Q: What surface does this minibinder cover? The target is a viral dUTP diphosphatase.

Target sequence: MSQFETVKFKKLHDDAIIPARATEQSAGYDLYALQDTVVTGGEGSVIVPTGIAVQLLKGTYGRIAMRSGLSVKEHLAVSAGVIDLDYENKPLGVVTFCTKNGHSYLIKKGEKFAQLVPERVCYAKAEEVTEMIPRYGEHAGYGSTGKA

Starting binder: GRRKLTDEEVQAAYDKYIKPGLATGASPARKRRRFNLVVKALLRAGEIIEEDVEELREIMEKDIAQ

Backbone model:
């Protein structure tokens, strides 16, 4: 099944641009801004809409990252940016901020500004325990009472 | 190529890019500093030209005076 399964993207707005990898070896799908958005250092985060929804593969989640050029040249960064597998038919927004006080940047409508990286993730259930049984033995050299 | 914006277009650019980011309760000096940063970003992006800046500043000063 894996060779026939694809990451699916849906436009939620006519002006949205479907994400794509720049090359076959690119880790992420390029995300495009749905509208002009000003990002100013010292003013916290803004949400940049993309106008698209994604359906990721089972066993993965989506990590949103900034493009390296915008990180270096315009000091943009992403906060949050975890897209859960069950986040369906809802628009992707990129929580974006500028790390440099005294700097501002206009992300233009239609500009590639971020990327979505599908990543494998463990969905193990959480269990509360009262004791943690060591797997690698008790470390006698640093915390023992010294009788060994 | 880019031409000077009309008065209506300047007001629209101010309302779109500058006005939403002015912090409520910020000092006039802080508001002017932010204005200068955003205008620089707009110039770099080609949304305005230098000839538009003075009219935008007039709108900003009127807002600050309120």
């Amino acid at each position: 099944m894996s060779q026939f399964e694809t990451v699916k993207f849906k436009k939620l707005h006519d002006d949205a641009i479907i994400p794509a990898r720049a090359t076959e070896q690119s880790a992420g799908y390029d995300l495009y801004a749905l509208q002009d958005t000003v990002v100013t250092g010292g003013e916290g985060s803004v949400i940049v809409p993309t106008g698209i929804a994604v359906q990721l593969l089972k066993g993965t989640y989506g990590r949103i990252a900034m493009r390296s050029g915008l990180s270096v040249k315009e000091h943009l960064a992403v906060s949050a940016g975890v897209i859960d597998l069950d986040y369906e038919n809802k628009p992707l927004g990129v929580v974006t901020f500028c790390t440099k006080n005294g700097h501002s940047y206009l992300i233009k409508k239609g500009e590639k500004f971020a990327q979505l990286v599908p990543e494998r993730v463990c969905y193990a259930k959480a269990e509360e325990v009262t004791e943690m049984i060591p797997r690698y033995g008790e470390h006698a050299g640093y915390g023992s009472t010294g009788k060994a | 190529g880019r031409r000077k914006l009309t008065d209506e277009e300047v007001q629209a650019a101010y309302d779109k890019y500058i006005k939403p980011g002015l912090a409520t309760g910020a000092s006039p000096a802080r508001k002017r500093r932010r204005f200068n940063l955003v205008v620089k970003a707009l110039l770099r992006a080609g949304e305005i030209i230098e000839e538009d800046v003075e009219e935008l500043r007039e709108i900003m000063e009127k807002d600050i005076a309120q």

A: It lays two helices over a patch made mostly of strands and loops, where the target's hydrophobic V38 and L106 lie among its charged D36, E43, E74 and K108. All structures and binding outcomes here are computed, and none is measured.

Q: The starting design is our template. The binder's own V38, in helix 2, rests against target V38. What does V38→I do?

A: Predicted binding is weaker, and the binder has no reliable placement. There may be little room for an extra carbon.

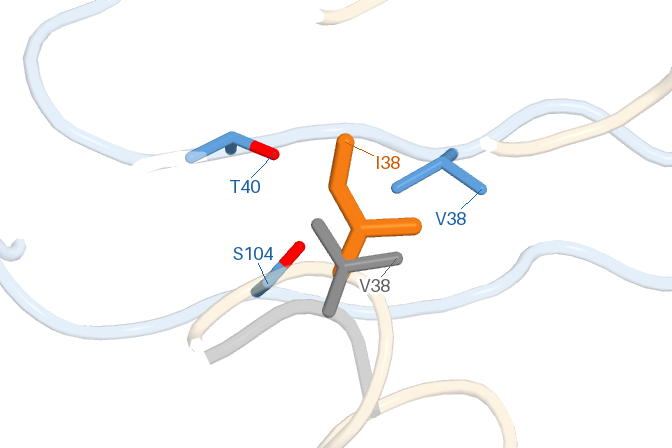
V38→I near target V38, T40 and S104, with the old side chain gray, the new one orange and target residues blue. Throughout, dashed lines are the polar contacts of just the one model drawn; the text follows the consensus of the predictions, so the two can differ.

Q: And R34→W? This helix 2 arginine forms a salt bridge with target E43.

A: The prediction is about level, so the template stays. Tryptophan lies against target T40 and E43, while binder R30 takes over the salt bridge, perhaps offsetting the loss.

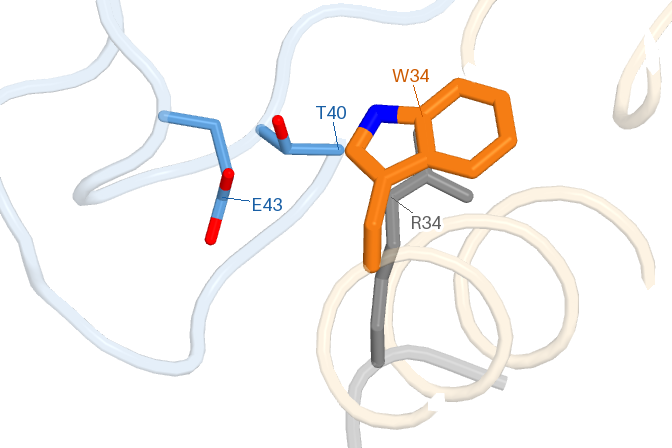
R34→W beside target T40 and E43.

Q: What about K4→R, in a loop with no steady target contact, together with V38→I?

A: This variant comes out behind in the prediction. R4 stays disengaged and I38 still meets target V38, so the contacts don't explain the drop.

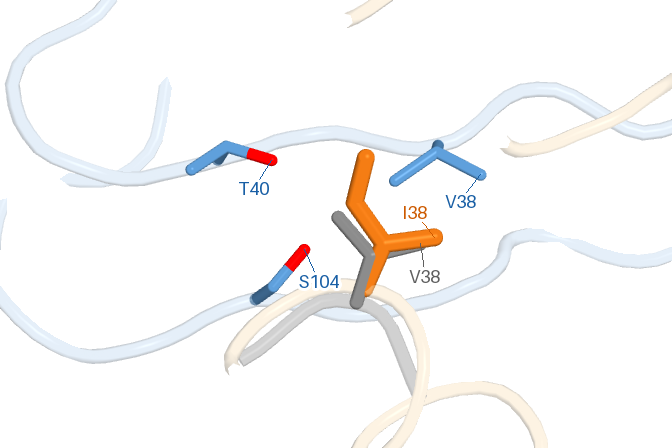
V38→I with target V38, T40 and S104.

Q: In helix 2, L37 touches target G102 and R44 pairs with target E74. How do L37→Q and R44→S fare?

A: They are predicted to destabilize the complex greatly, leaving no dependable pose. Serine cannot keep the salt bridge, though either substitution could be responsible.

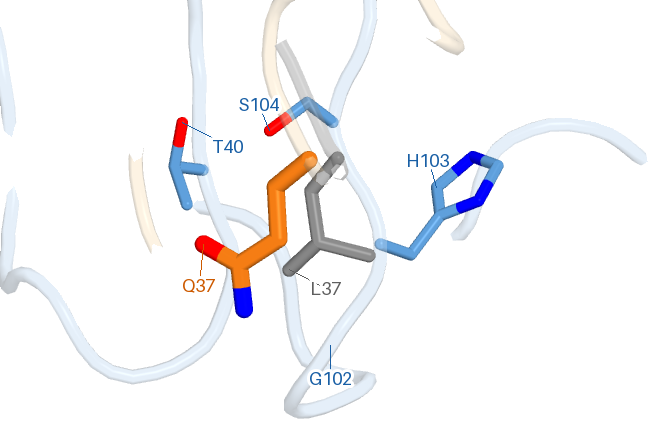
L37→Q near target T40, G102, H103 and S104.

Q: Suppose K16→Y, R44→H and A45→L come together? K16 in helix 1 pairs with target D36, and A45 in helix 2 touches target L106.

A: Predicted binding is far weaker, with the binder's position uncertain. Two salt bridges are at risk, and leucine may crowd the alanine's site.

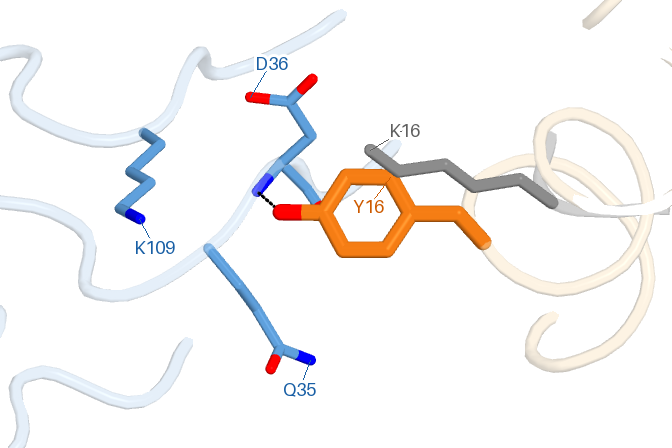
K16→Y beside target Q35, D36 and K109.

Q: Y17 in helix 1 hydrogen-bonds to target D36 and covers target V38 and L106. What happens with Y17→K, R34→H and V38→Q?

A: The variant falls far behind in the prediction and finds no settled pose. Placing two polar side chains over the hydrophobic patch is a plausible cause.

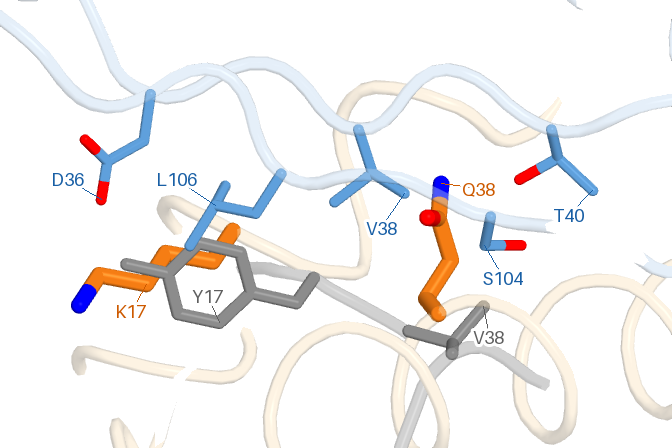
Y17→K and V38→Q with target D36, V38 and L106.

Q: And A26→S, in a loop with no lasting target contact, alongside V38→I?

A: The pair is predicted to destabilize the complex, and its docking is unclear. That resembles V38→I alone, so the isoleucine may be enough to account for it.

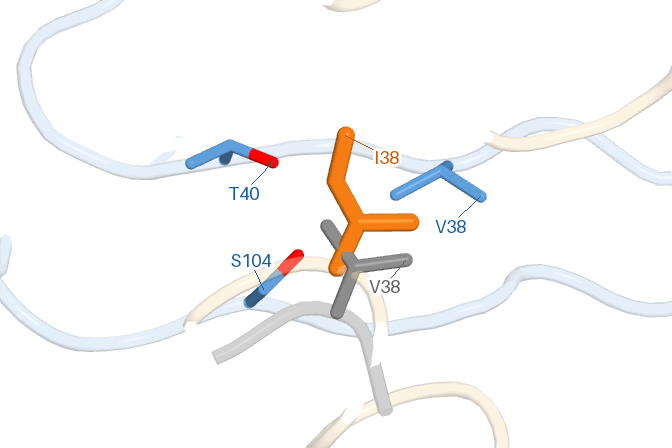
V38→I among target V38, T40 and S104.

Q: What do R44→V and A45→F do, where the binder meets target E74 and L106?

A: They make predicted binding much weaker. No trustworthy pose emerges, but valine cannot pair with glutamate, and phenylalanine may be too bulky.

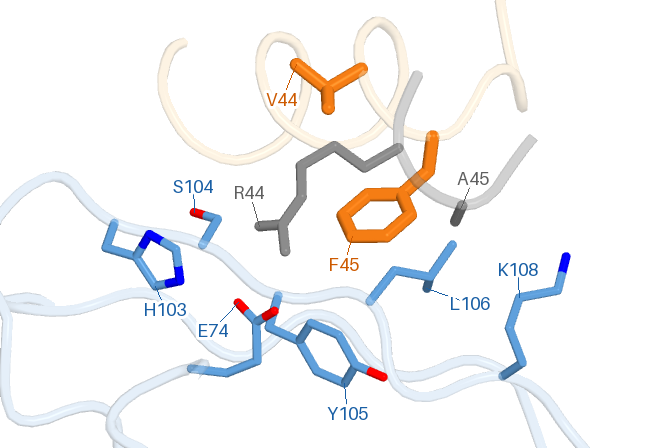
R44→V and A45→F near target E74, L106 and K108.

Q: Loop residue E47 touches target L106 and pairs with target K108, close to the like charge of target D36. How about E47→I with L37→S, beside target G102?

A: This is predicted to stabilize the complex greatly, and it becomes the template. S37 touches target H103 and hydrogen-bonds to target S104, while I47 rests on target L106. Hydrogen bonds also form from R34 to target T40 and from the A45 backbone to target K108. Both the added bonds and relief of charge repulsion may contribute.

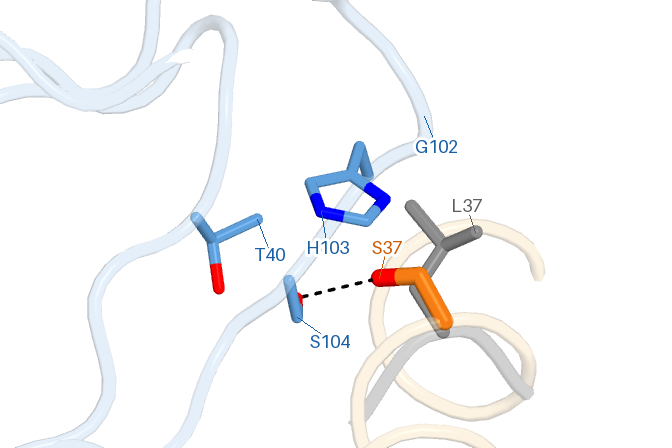
L37→S with target T40, G102, H103 and S104.

Q: In helix 1, K16 pairs with target D36, P20 has no steady partner, and G21 grazes target E43. What follows from K16→Y, P20→Q and G21→K?

A: Predicted binding is stronger, and all three enter the template. Y16 lies against target D36 and hydrogen-bonds to its backbone, while Q20 stays free. K21 hydrogen-bonds to the backbone of target V38 and takes over the salt bridge to target E43 from R34, whose hydrogen bond moves to the backbone of target G42. Lysine's reach probably helps, though its share isn't isolated.

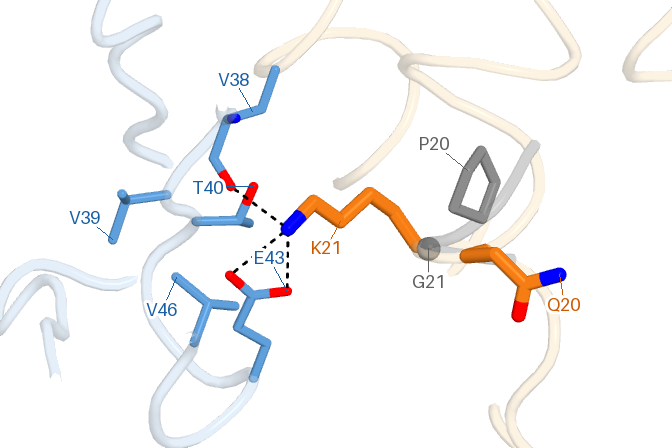
G21→K and P20→Q near target V38, T40 and E43.

Q: What about A26→L alone, at that loop position without a target partner?

A: It comes out ahead in the prediction and joins the template. L26 makes no steady contact either, although K21 shifts its packing from target E43 to target T40. The contacts offer no clear explanation.

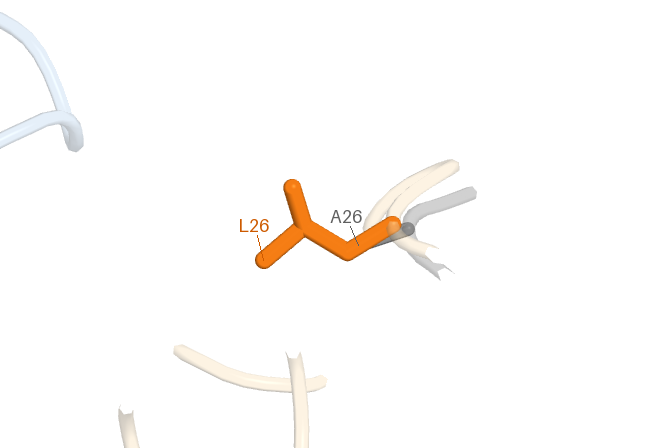
A26→L, with no target residue near enough to draw.

Q: K21 now reaches target V38, T40 and E43, and S37 bonds to target S104. What of K21→G, S37→L and V38→I?

A: Predicted binding is much weaker. G21 loses those contacts, L37 lies on target T40 and G102 without the hydrogen bond, and I38 still meets target V38 while Y17 lets go of it. Lost polar bonds probably add to the isoleucine's cost.

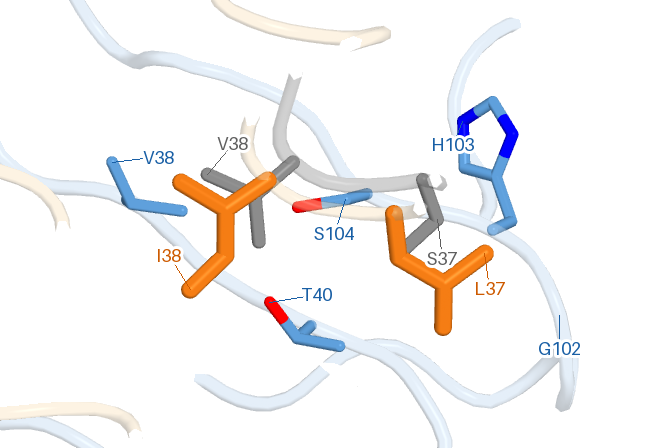
S37→L and V38→I beside target V38, T40, G102 and S104.

Q: A45 touches target L106, and its backbone bonds to target K108. What does A45→V do?

A: On its own it is predicted to destabilize the complex severely, with no reliable placement. The helix probably sits too close for a branched side chain.

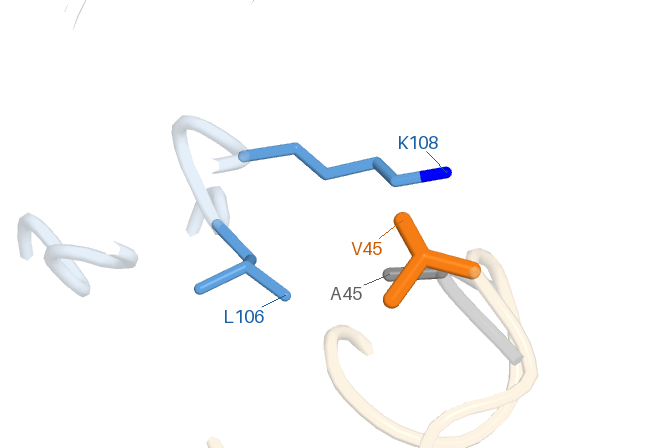
A45→V next to target L106 and K108.

Q: And A41→V, one turn earlier, against target S104 and Y105?

A: The prediction puts it far behind. V41 keeps only target S104, and Y17, K21 and S37 each lose a contact, suggesting that the bulk pries the interface apart.

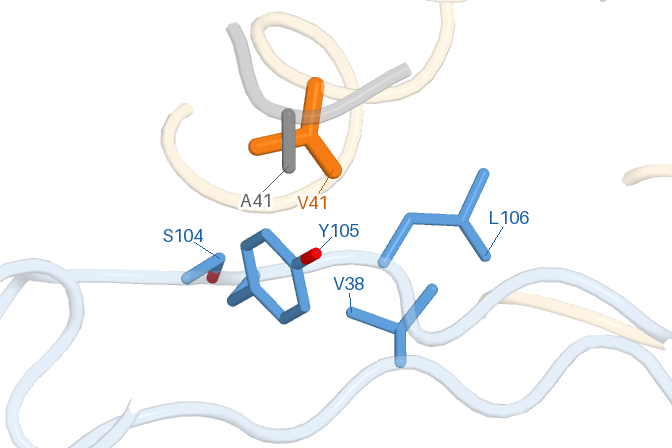
A41→V with target V38, S104, Y105 and L106.

Q: R34 contacts target T40, G42 and E43. How does R34→S fare with K21→H and S37→N?

A: Far weaker binding is predicted. H21 and S34 both hydrogen-bond to target E43, but the salt bridge is gone, and N37 touches target G102 instead of bonding to target S104. The new bonds seem poor replacements.

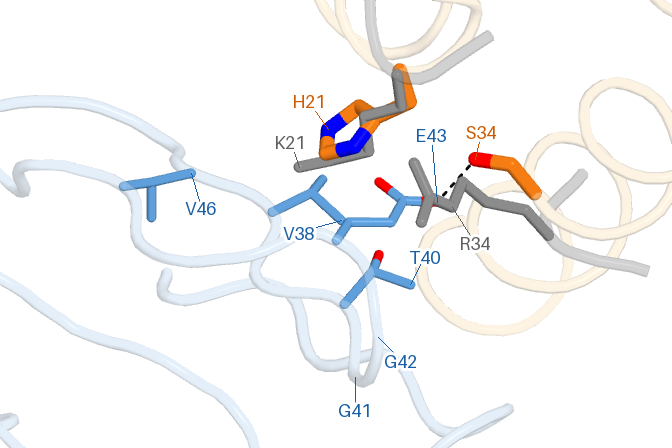
K21→H and R34→S near target V38, T40, G42 and E43.

Q: What about L5→F, in a loop without steady contacts, plus K21→S and S37→R, at the partners of target E43 and S104?

A: This variant trails far behind in the prediction, its pose unresolved. Serine may be too short at 21 and arginine too large at 37.

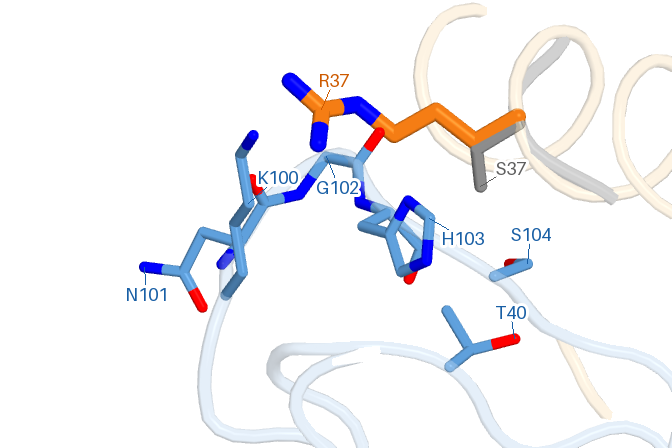
S37→R, laid onto the earlier design's pose, near target T40, G102, H103 and S104.

Q: And Y16→K with S37→L, replacing side chains that hydrogen-bond to target D36 and S104?

A: Predicted binding is weaker. K16 regains its salt bridge and L37 lies on target T40 and G102, while K21 and R34 lose their packing on target T40. Leucine may displace them, but the two substitutions can't be separated.

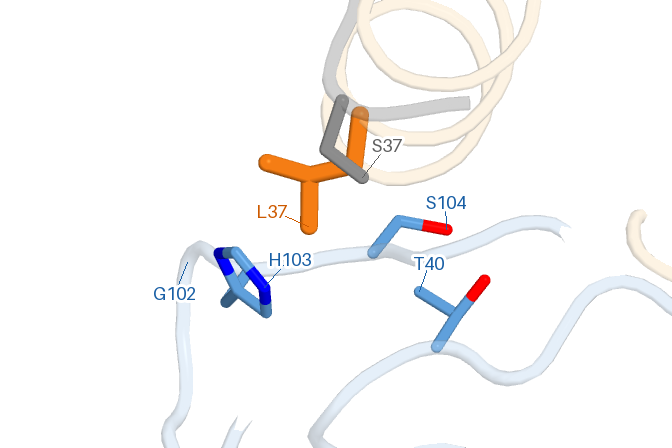
S37→L beside target T40, G102, H103 and S104.

Q: Which design stands highest overall?

A: The template carrying K16→Y, P20→Q, G21→K, A26→L, L37→S and E47→I, with far stronger predicted binding than the start.

Final binder: GRRKLTDEEVQAAYDYYIKQKLATGLSPARKRRRFNSVVKALLRAGIIIEEDVEELREIMEKDIAQ

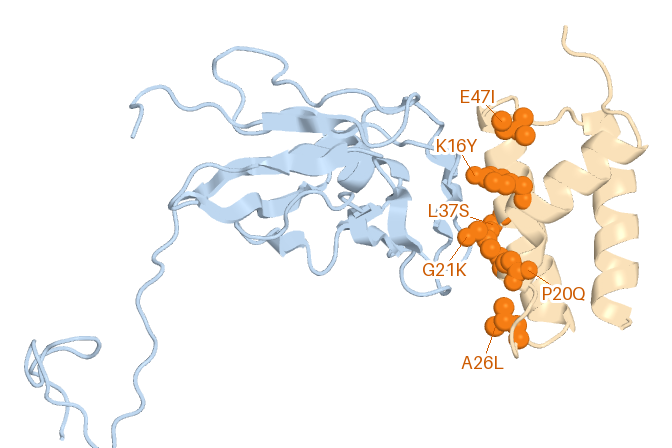
The final complex, with the target pale blue, the binder pale orange and side chains changed from the start as orange spheres.

Q: So what does this target want from a binder?

A: The predictions favor a close-fitting helix 2, with alanine at 41 and 45 and valine at 38. Enlarging any one of them weakens predicted binding. Y17 and I47 complete the cover over target V38 and L106.

Around that center, they favor a small hydrogen-bonding serine at 37, tyrosine at 16 against target D36, and long positive side chains at 21 and 44 for target E43 and E74, although this evidence comes from combined substitutions. Position 34 accepts arginine or tryptophan, at least in the starting design. The predictions argue against extra bulk at the center, polar side chains over the hydrophobic patch and, more tentatively, an acidic residue beside target D36.